# Side-chain recognition between a minibinder and a Doc-like protein

Target, a Doc-like protein or one domain of it: MITLEYICKINKKMIERYGGAGIGIRNKNLAISIIDGINQEVFGRVMYPTVEEKISHIVVGIIQGHIFIDANKRTGLATLLILCDKYNIDVNYDKENLAIEIALNKINESDLSNMLKKWNKK

Starting binder, 69 residues: MTVRDFLLRQERNTRKHSKDEAERKKASELIELLESFPPDADNKEVHEAFAKAAGRKSPDAIAALVLVD

Predicted complex (target, then binder):
């Protein structure tokens, strides 16, 4: 789906273009856990069976987990738009407000997954 | 994936789905700008032109930056 290295490239470009306190990961163990977790099974259950659930886990993890030193919202939003483009999902929401509402937990992981599923209609 | 194609997808989606008339009109203008570039246009050149027209803080311009080498 996406590598931690590519998400780090996104973060670096955000800081280089728009400024920020620093480039790169603040919490590496959490960042690895989020990315590796999308294929995780627990007691024989696939935890994130759909593309939408995997995308939501990554994006919410970036923003709410604060895995970067800075630009977590910008990095998370860019990651969302890149992944949605890859999987042919149209984001039908005010994009700036979406990142803010995720950061405030007004839109949680389940909410974003359900929103992505609604947008991903054949 | 080119900056041009990525941005066209975003702006065509906005034109199709936004409930804000001004937003749809802006998307149409941005689509015309993007379509003026050839399919193999330089990613940095397209990104700079788009960001100037859409605004530096455009979420689409920000996301497309990852595609600029």
């Amino acid at each position: 789906m996406i590598t931690l290295e590519y998400i780090c490239k996104i973060n670096k470009k955000m800081i280089e273009r728009y400024g920020g306190a620093g480039i790169g990961i603040r919490n590496k163990n959490l960042a690895i856990s989020i990315i590796d977790g999308i294929n995780q099974e627990v007691f024989g259950r696939v935890m994130y069976p759909t593309v939408e659930e995997k995308i939501s886990h990554i994006v919410v993890g970036i923003i709410q987990g604060h895995i970067f030193i800075d630009a977590n919202k910008r990095t998370g939003l860019a990651t969302l738009l890149i992944l949605c483009d890859k999987y042919n999902i149209d984001v039908n929401y005010d994009k700036e407000n979406l990142a803010i509402e995720i950061a405030l937990n007004k839109i949680n992981e389940s909410d974003l997954s359900n929103m992505l599923k609604k947008w991903n209609k054949k | 994936m080119t900056v041009r194609d990525f941005l066209l997808r975003q702006e065509r989606n906005t034109r199709k789905h936004s409930k804000d008339e001004a937003e749809r009109k802006k998307a149409s203008e941005l689509i015309e700008l993007l379509e003026s570039f050839p399919p193999d246009a330089d990613n940095k050149e397209v990104h700079e032109a788009f960001a100037k027209a859409a605004g530096r803080k455009s979420p689409d311009a920000i996301a497309a930056l990852v595609l600029v080498d």

The target site combined nonpolar helical residues (I10, M14, L77, A78, L81, I82) with Y6 and Y18, the basic K9, K13, R17 and K95, and a polar stretch containing D85, N88, D90 and N92. Binder helix 4 lay along the nonpolar surface, while helix 1 faced the polar stretch.

None of these binders was made or assayed, so all structures and binding effects are predictions. Each variant carried one mutation and was compared with its parent, the best design up to that point.

## 1. R9I

R9I, in helix 1, gave a far poorer predicted binder and was discarded. The arginine had formed salt bridges with target D85 and D90 and hydrogen bonds with the side chain and backbone of N88. Isoleucine can supply neither kind of interaction, which may explain why the variant could not be placed reliably on the target.

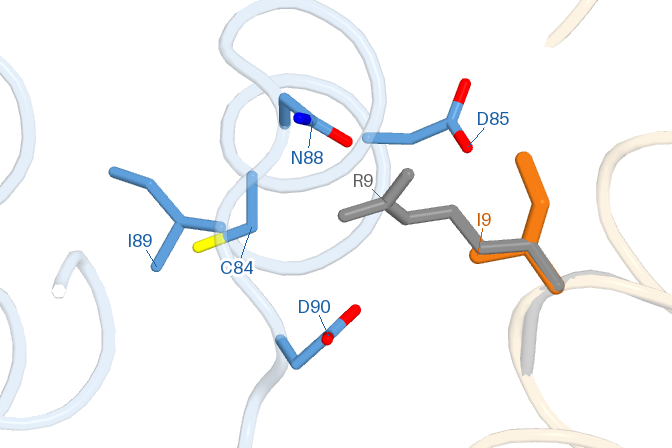
R9I laid onto the parent's pose near target D85, N88 and D90, with the old side chain gray, the new one orange and target residues blue. The close-ups each come from a single predicted structure, whose polar contacts are dashed; the text goes by what most predictions agree on, which may be fewer bonds.

## 2. R56M

The loop mutation R56M was predicted to be very harmful. Binder R56 had rested against target Y18 and hydrogen-bonded to the backbone of R17, despite that residue's like charge. Methionine left no dependable binding geometry, suggesting that the arginine's polar contacts outweighed any repulsion. R56 stayed.

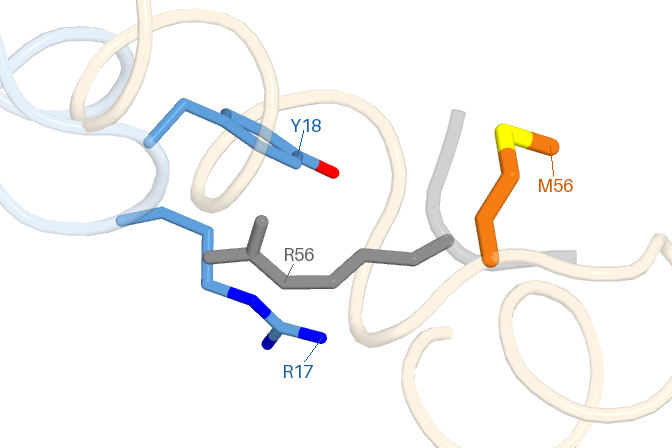
R56M superimposed on the parent's pose beside target R17 and Y18.

## 3. P59I

With P59I, in helix 4, the modelled interaction got stronger, and this variant became the parent. Proline had touched target K95, whereas isoleucine reached M14, R74 and L77, plausibly covering more nonpolar surface. Helix 1 also adjusted: binder T14 replaced Q10 as a hydrogen-bond partner of target K95, so the benefit may not have been purely local.

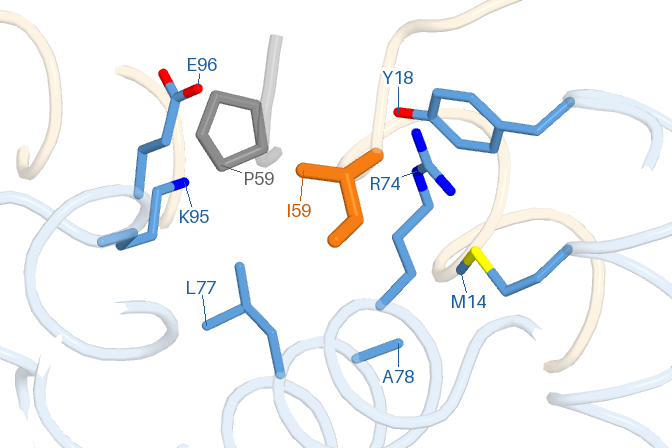
P59I among target M14, R74, L77 and K95.

## 4. A63V

A63V, also in helix 4, was predicted to be harmless but no improvement, and was not kept. In the parent, alanine touched target I82; valine added A78. Binder F6 meanwhile lost contact with target I82, so the extra bulk may have merely redistributed the packing.

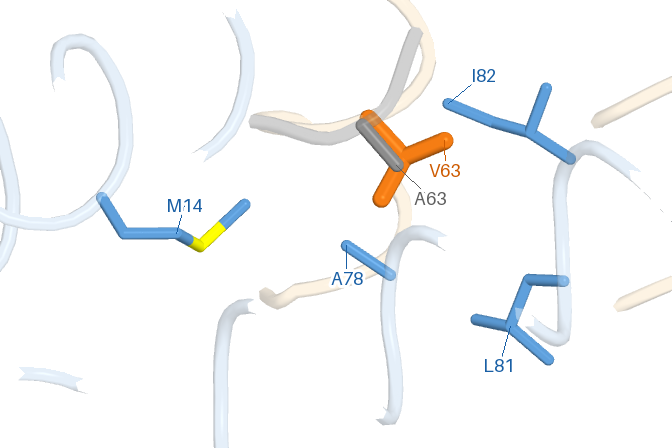
A63V with target A78, L81 and I82.

## 5. I62Q

I62Q produced a better predicted binder and was carried forward. This helix 4 isoleucine had contacted target K13, M14, R17 and Y18, of which glutamine retained only M14 and Y18. Elsewhere, binder Q10 regained its hydrogen bond to target K95, and binder N13 and A63 picked up target D90 and A78, respectively. A flexible side chain with a polar tip may have let the binder settle more comfortably.

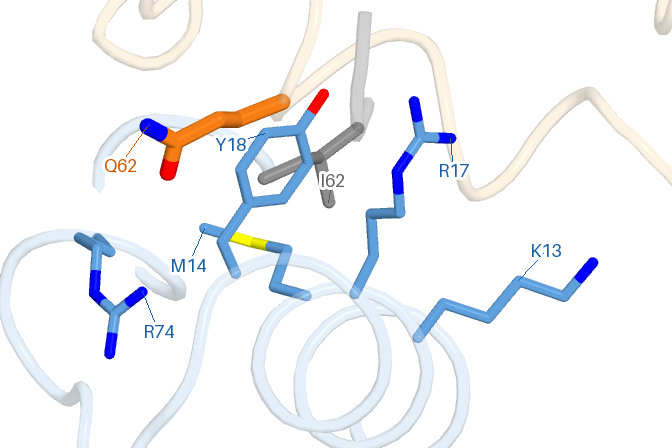
I62Q with target K13, M14, R17 and Y18.

## 6. I59E

The I59E variant was expected to be a weaker binder, so isoleucine remained. In the current parent, I59 touched only target L77. Glutamate kept that contact and added K95 and E96, but brought its negative charge close to that of E96. Repulsion, together with the cost of holding a carboxylate against leucine, probably outweighed the added contact.

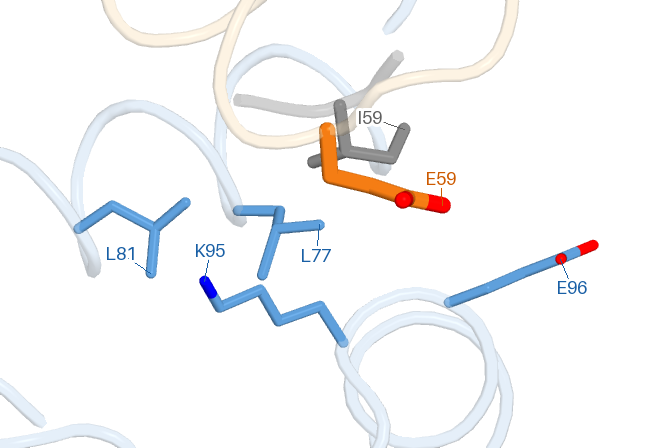
I59E near target L77, K95 and E96.

## 7. Q10R

Q10R, in helix 1, made the modelled interaction much weaker and was dropped. Glutamine had hydrogen-bonded to target K95, while arginine only grazed that residue and others nearby, including D85 and D90. Binder M1 and L67 lost contacts too. An amide can accept a hydrogen bond from lysine and a guanidinium group cannot, which offers a likely explanation.

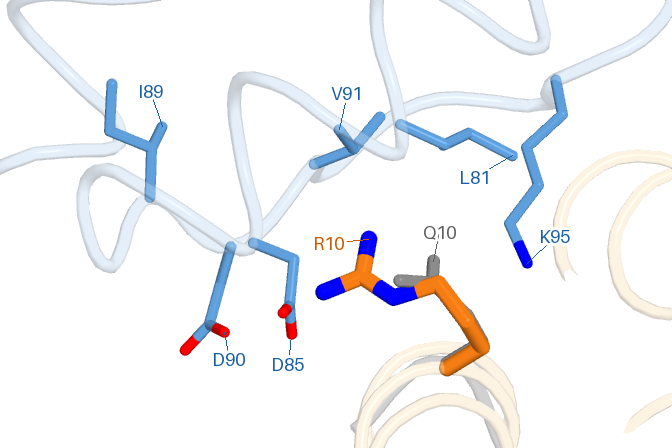
Q10R with target L81, D85, D90 and K95.

## 8. R9E

The charge reversal R9E was predicted to be severely harmful and was rejected. No trustworthy complex emerged. In the parent's arrangement, glutamate would face target D85 and D90, presumably turning the arginine's salt bridges into repulsion.

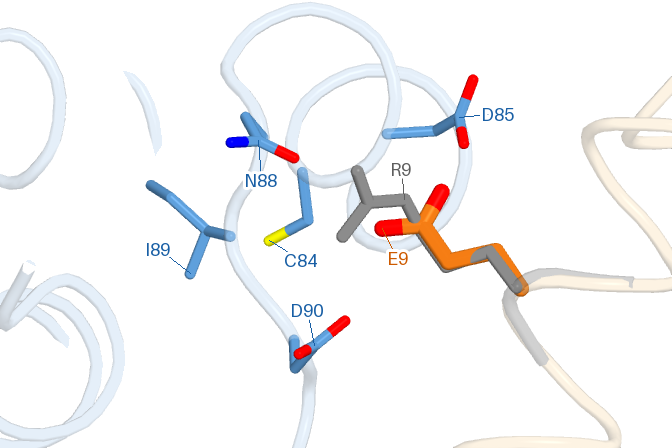
R9E overlaid on the parent's pose near target D85, N88 and D90.

## 9. V66R

A much poorer predicted binder resulted from V66R, and the parent stood. This helix 4 valine had nestled among target Y6, K9, I10 and I82. The variant had no well-defined position on the target, probably because a long, charged side chain suited this compact, largely nonpolar spot badly.

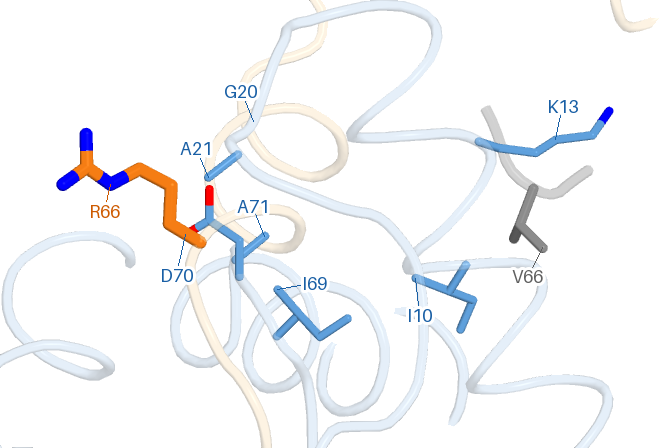
V66R laid onto the parent's pose, with target I10, K13 and D70 among the residues drawn.

## 10. L65G

L65G weakened the modelled interaction and was not adopted. Leucine had lain across target K13, R17 and Y18, whereas glycine offered only a backbone hydrogen bond to R17. The lost packing is a plausible cause, and glycine's flexibility may also have loosened helix 4.

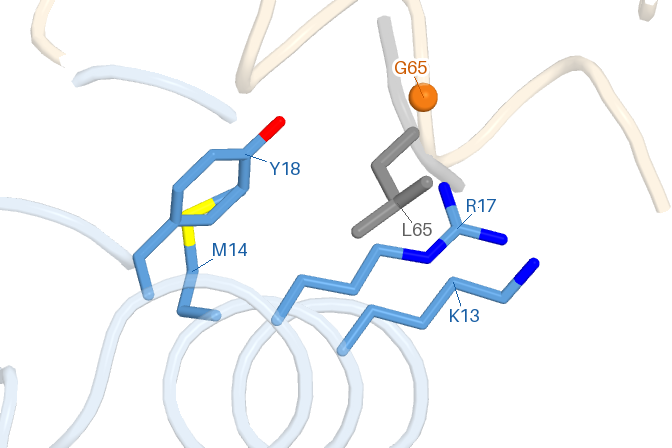
L65G beside target K13, R17 and Y18.

## 11. H47F

H47F, in helix 3, was predicted to be helpful and joined the parent. Histidine had only brushed target R17 and Y18. Phenylalanine settled against R17, and binder I59 gained contact with target E96. An aromatic face can pair well with arginine's flat charged group or its hydrocarbon stem, which may account for the gain.

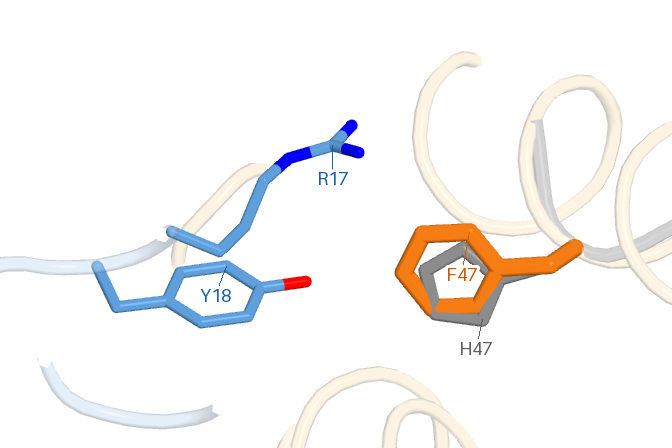
H47F next to target R17 and Y18.

## 12. F47E

At the same position, F47E was expected to give a far weaker binder, so phenylalanine stayed. Glutamate formed a salt bridge with target R17, but binder E48 lost its own bridge to that residue. The variant thus appears to have exchanged one ion pair for another while giving up the aromatic packing.

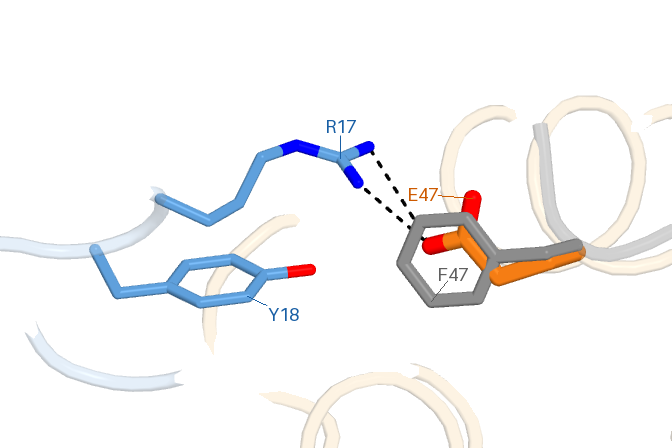
F47E next to target R17 and Y18.

## 13. V66E

V66E was predicted to be strongly harmful and was set aside. Valine's contacts with target Y6, K9, I10 and I82 gave way to an uncertain binding arrangement. Since both charges had now fared badly here, the site seemed to prefer a small nonpolar group, even with target lysines nearby.

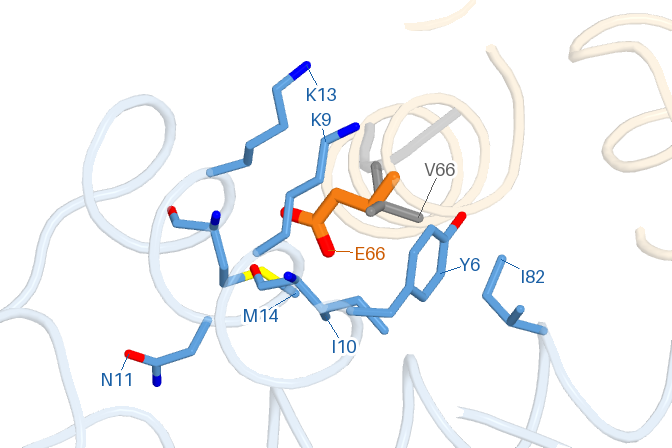
V66E superimposed on the parent's pose among target Y6, K9, I10 and I82.

## 14. Q62L

The modelled interaction got much weaker with Q62L, and glutamine was retained. Leucine kept contact with target M14 but exchanged Y18 for R74, and binder I59 lost target E96. Leaving Y18 may have mattered, as may losing the polar tip, though these modest changes do not fully explain so large an effect.

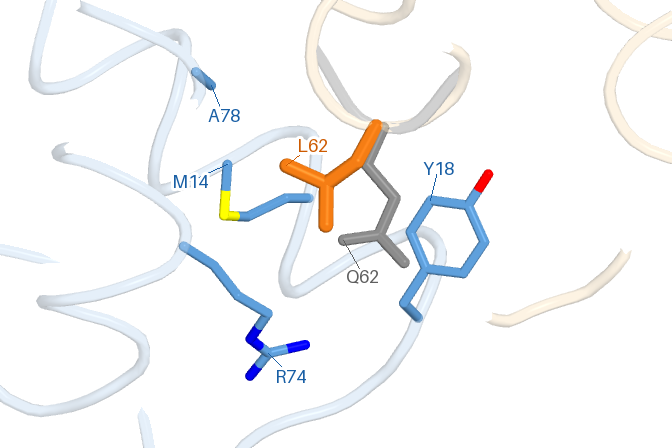
Q62L with target M14, Y18 and R74.

## 15. R9V

R9V yielded a far poorer predicted binder and went no further. In this parent, arginine lay against target D85, hydrogen-bonded to N88 and paired with D90. Valine, like isoleucine, gave no reliable complex, consistent with a need for arginine's reach and charge.

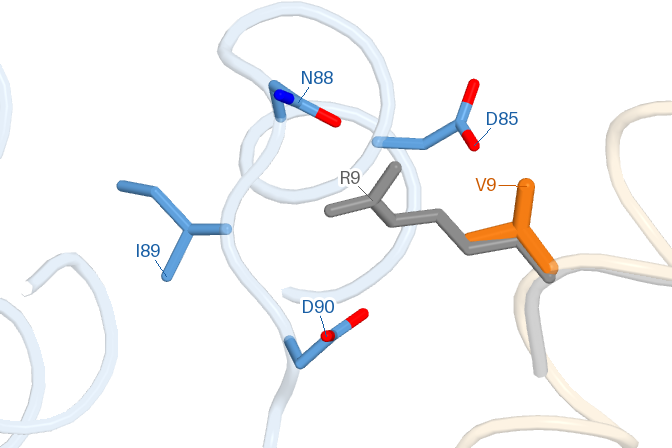
R9V overlaid on the parent's pose near target D85, N88 and D90.

## 16. Q62S

The Q62S variant was expected to be a much weaker binder and was discarded. Serine still touched target Y18 but no longer reached M14, and binder R56 and L65 both lost their hold on Y18. Polarity alone was apparently insufficient; glutamine's length may have helped to organize the surrounding contacts.

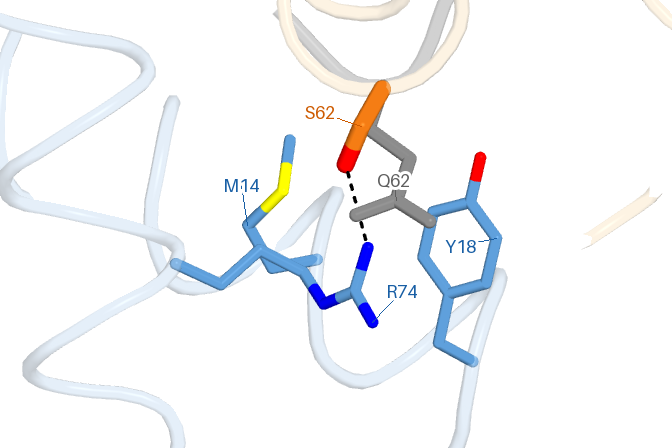
Q62S with target M14, Y18 and R74.

## 17. R9D

R9D was predicted to be very harmful, leaving the parent unchanged. As with the other replacements for R9, the binder's placement became uncertain. Aspartate is short and negative, and so was unlikely to reproduce arginine's bonds to target N88 and D90.

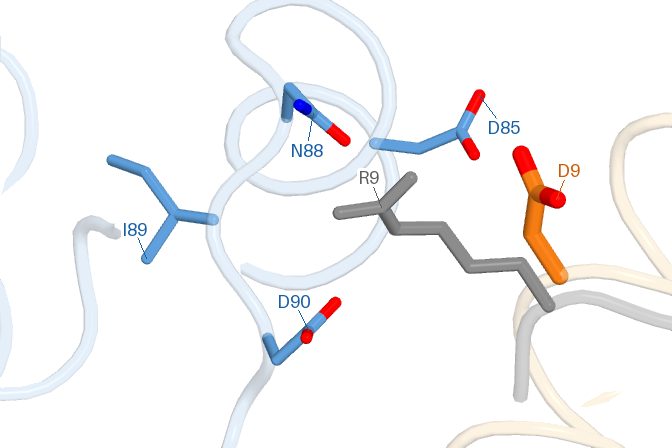
R9D with target D85, N88 and D90.

## 18. N13R

N13R, in helix 1, left the modelled interaction about as strong as before and was not kept. Asparagine had hydrogen-bonded to target N92 and the backbone of V91. Arginine instead formed salt bridges with D85 and D90 and a hydrogen bond to N88, while binder R9 lost some of its contact with N88. New polar contacts also appeared at binder Q10, K16 and H17, but gains and losses seemingly cancelled.

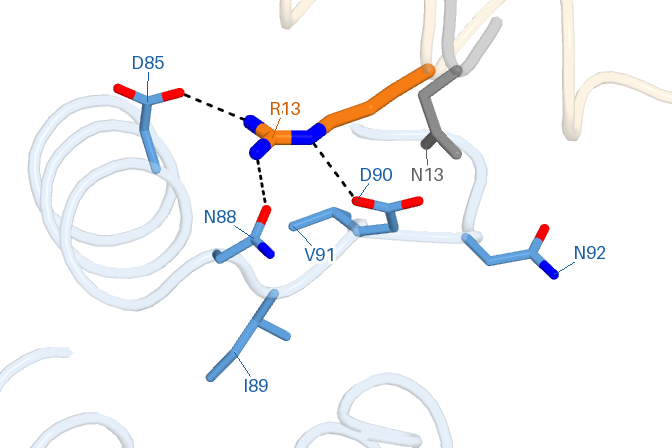
N13R among target D85, N88, D90, V91 and N92.

## The resulting design and the target's preferences

The best design combined P59I, I62Q and H47F. It was a far better predicted binder than the starting sequence, and its interface was modelled with confidence.

Final binder: MTVRDFLLRQERNTRKHSKDEAERKKASELIELLESFPPDADNKEVFEAFAKAAGRKSIDAQAALVLVD

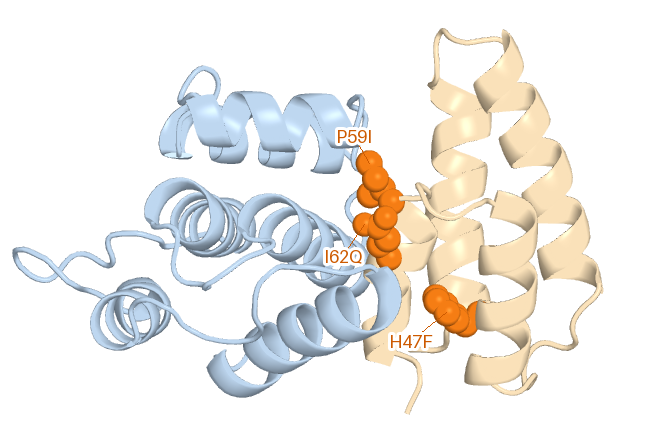
The final complex, with the target pale blue, the binder pale orange and the side chains from H47F, P59I and I62Q as orange spheres.

On helix 1, the predictions favored arginine at position 9, facing target D85, N88 and D90, and glutamine at 10 as a partner for target K95. In the loop, they favored arginine over methionine at 56, against target Y18. On helix 3, an aromatic ring at 47 suited target R17, alongside the salt bridge from binder E48.

On helix 4, the predictions favored nonpolar side chains at 59, 65 and 66: isoleucine by target L77, leucine across K13, R17 and Y18, and valine by I10 and I82. Binder position 62 did best with glutamine, polar yet long enough to touch both target M14 and Y18. Positions 13 and 63 tolerated the larger residues tried, without benefit.

The changes to avoid, by these predictions, were acidic or branched nonpolar residues at binder position 9, arginine at 10, glutamate at 47 or 59, leucine or serine at 62, glycine at 65, and either charge at 66. New salt bridges brought no predicted advantage where they displaced interactions the binder already made.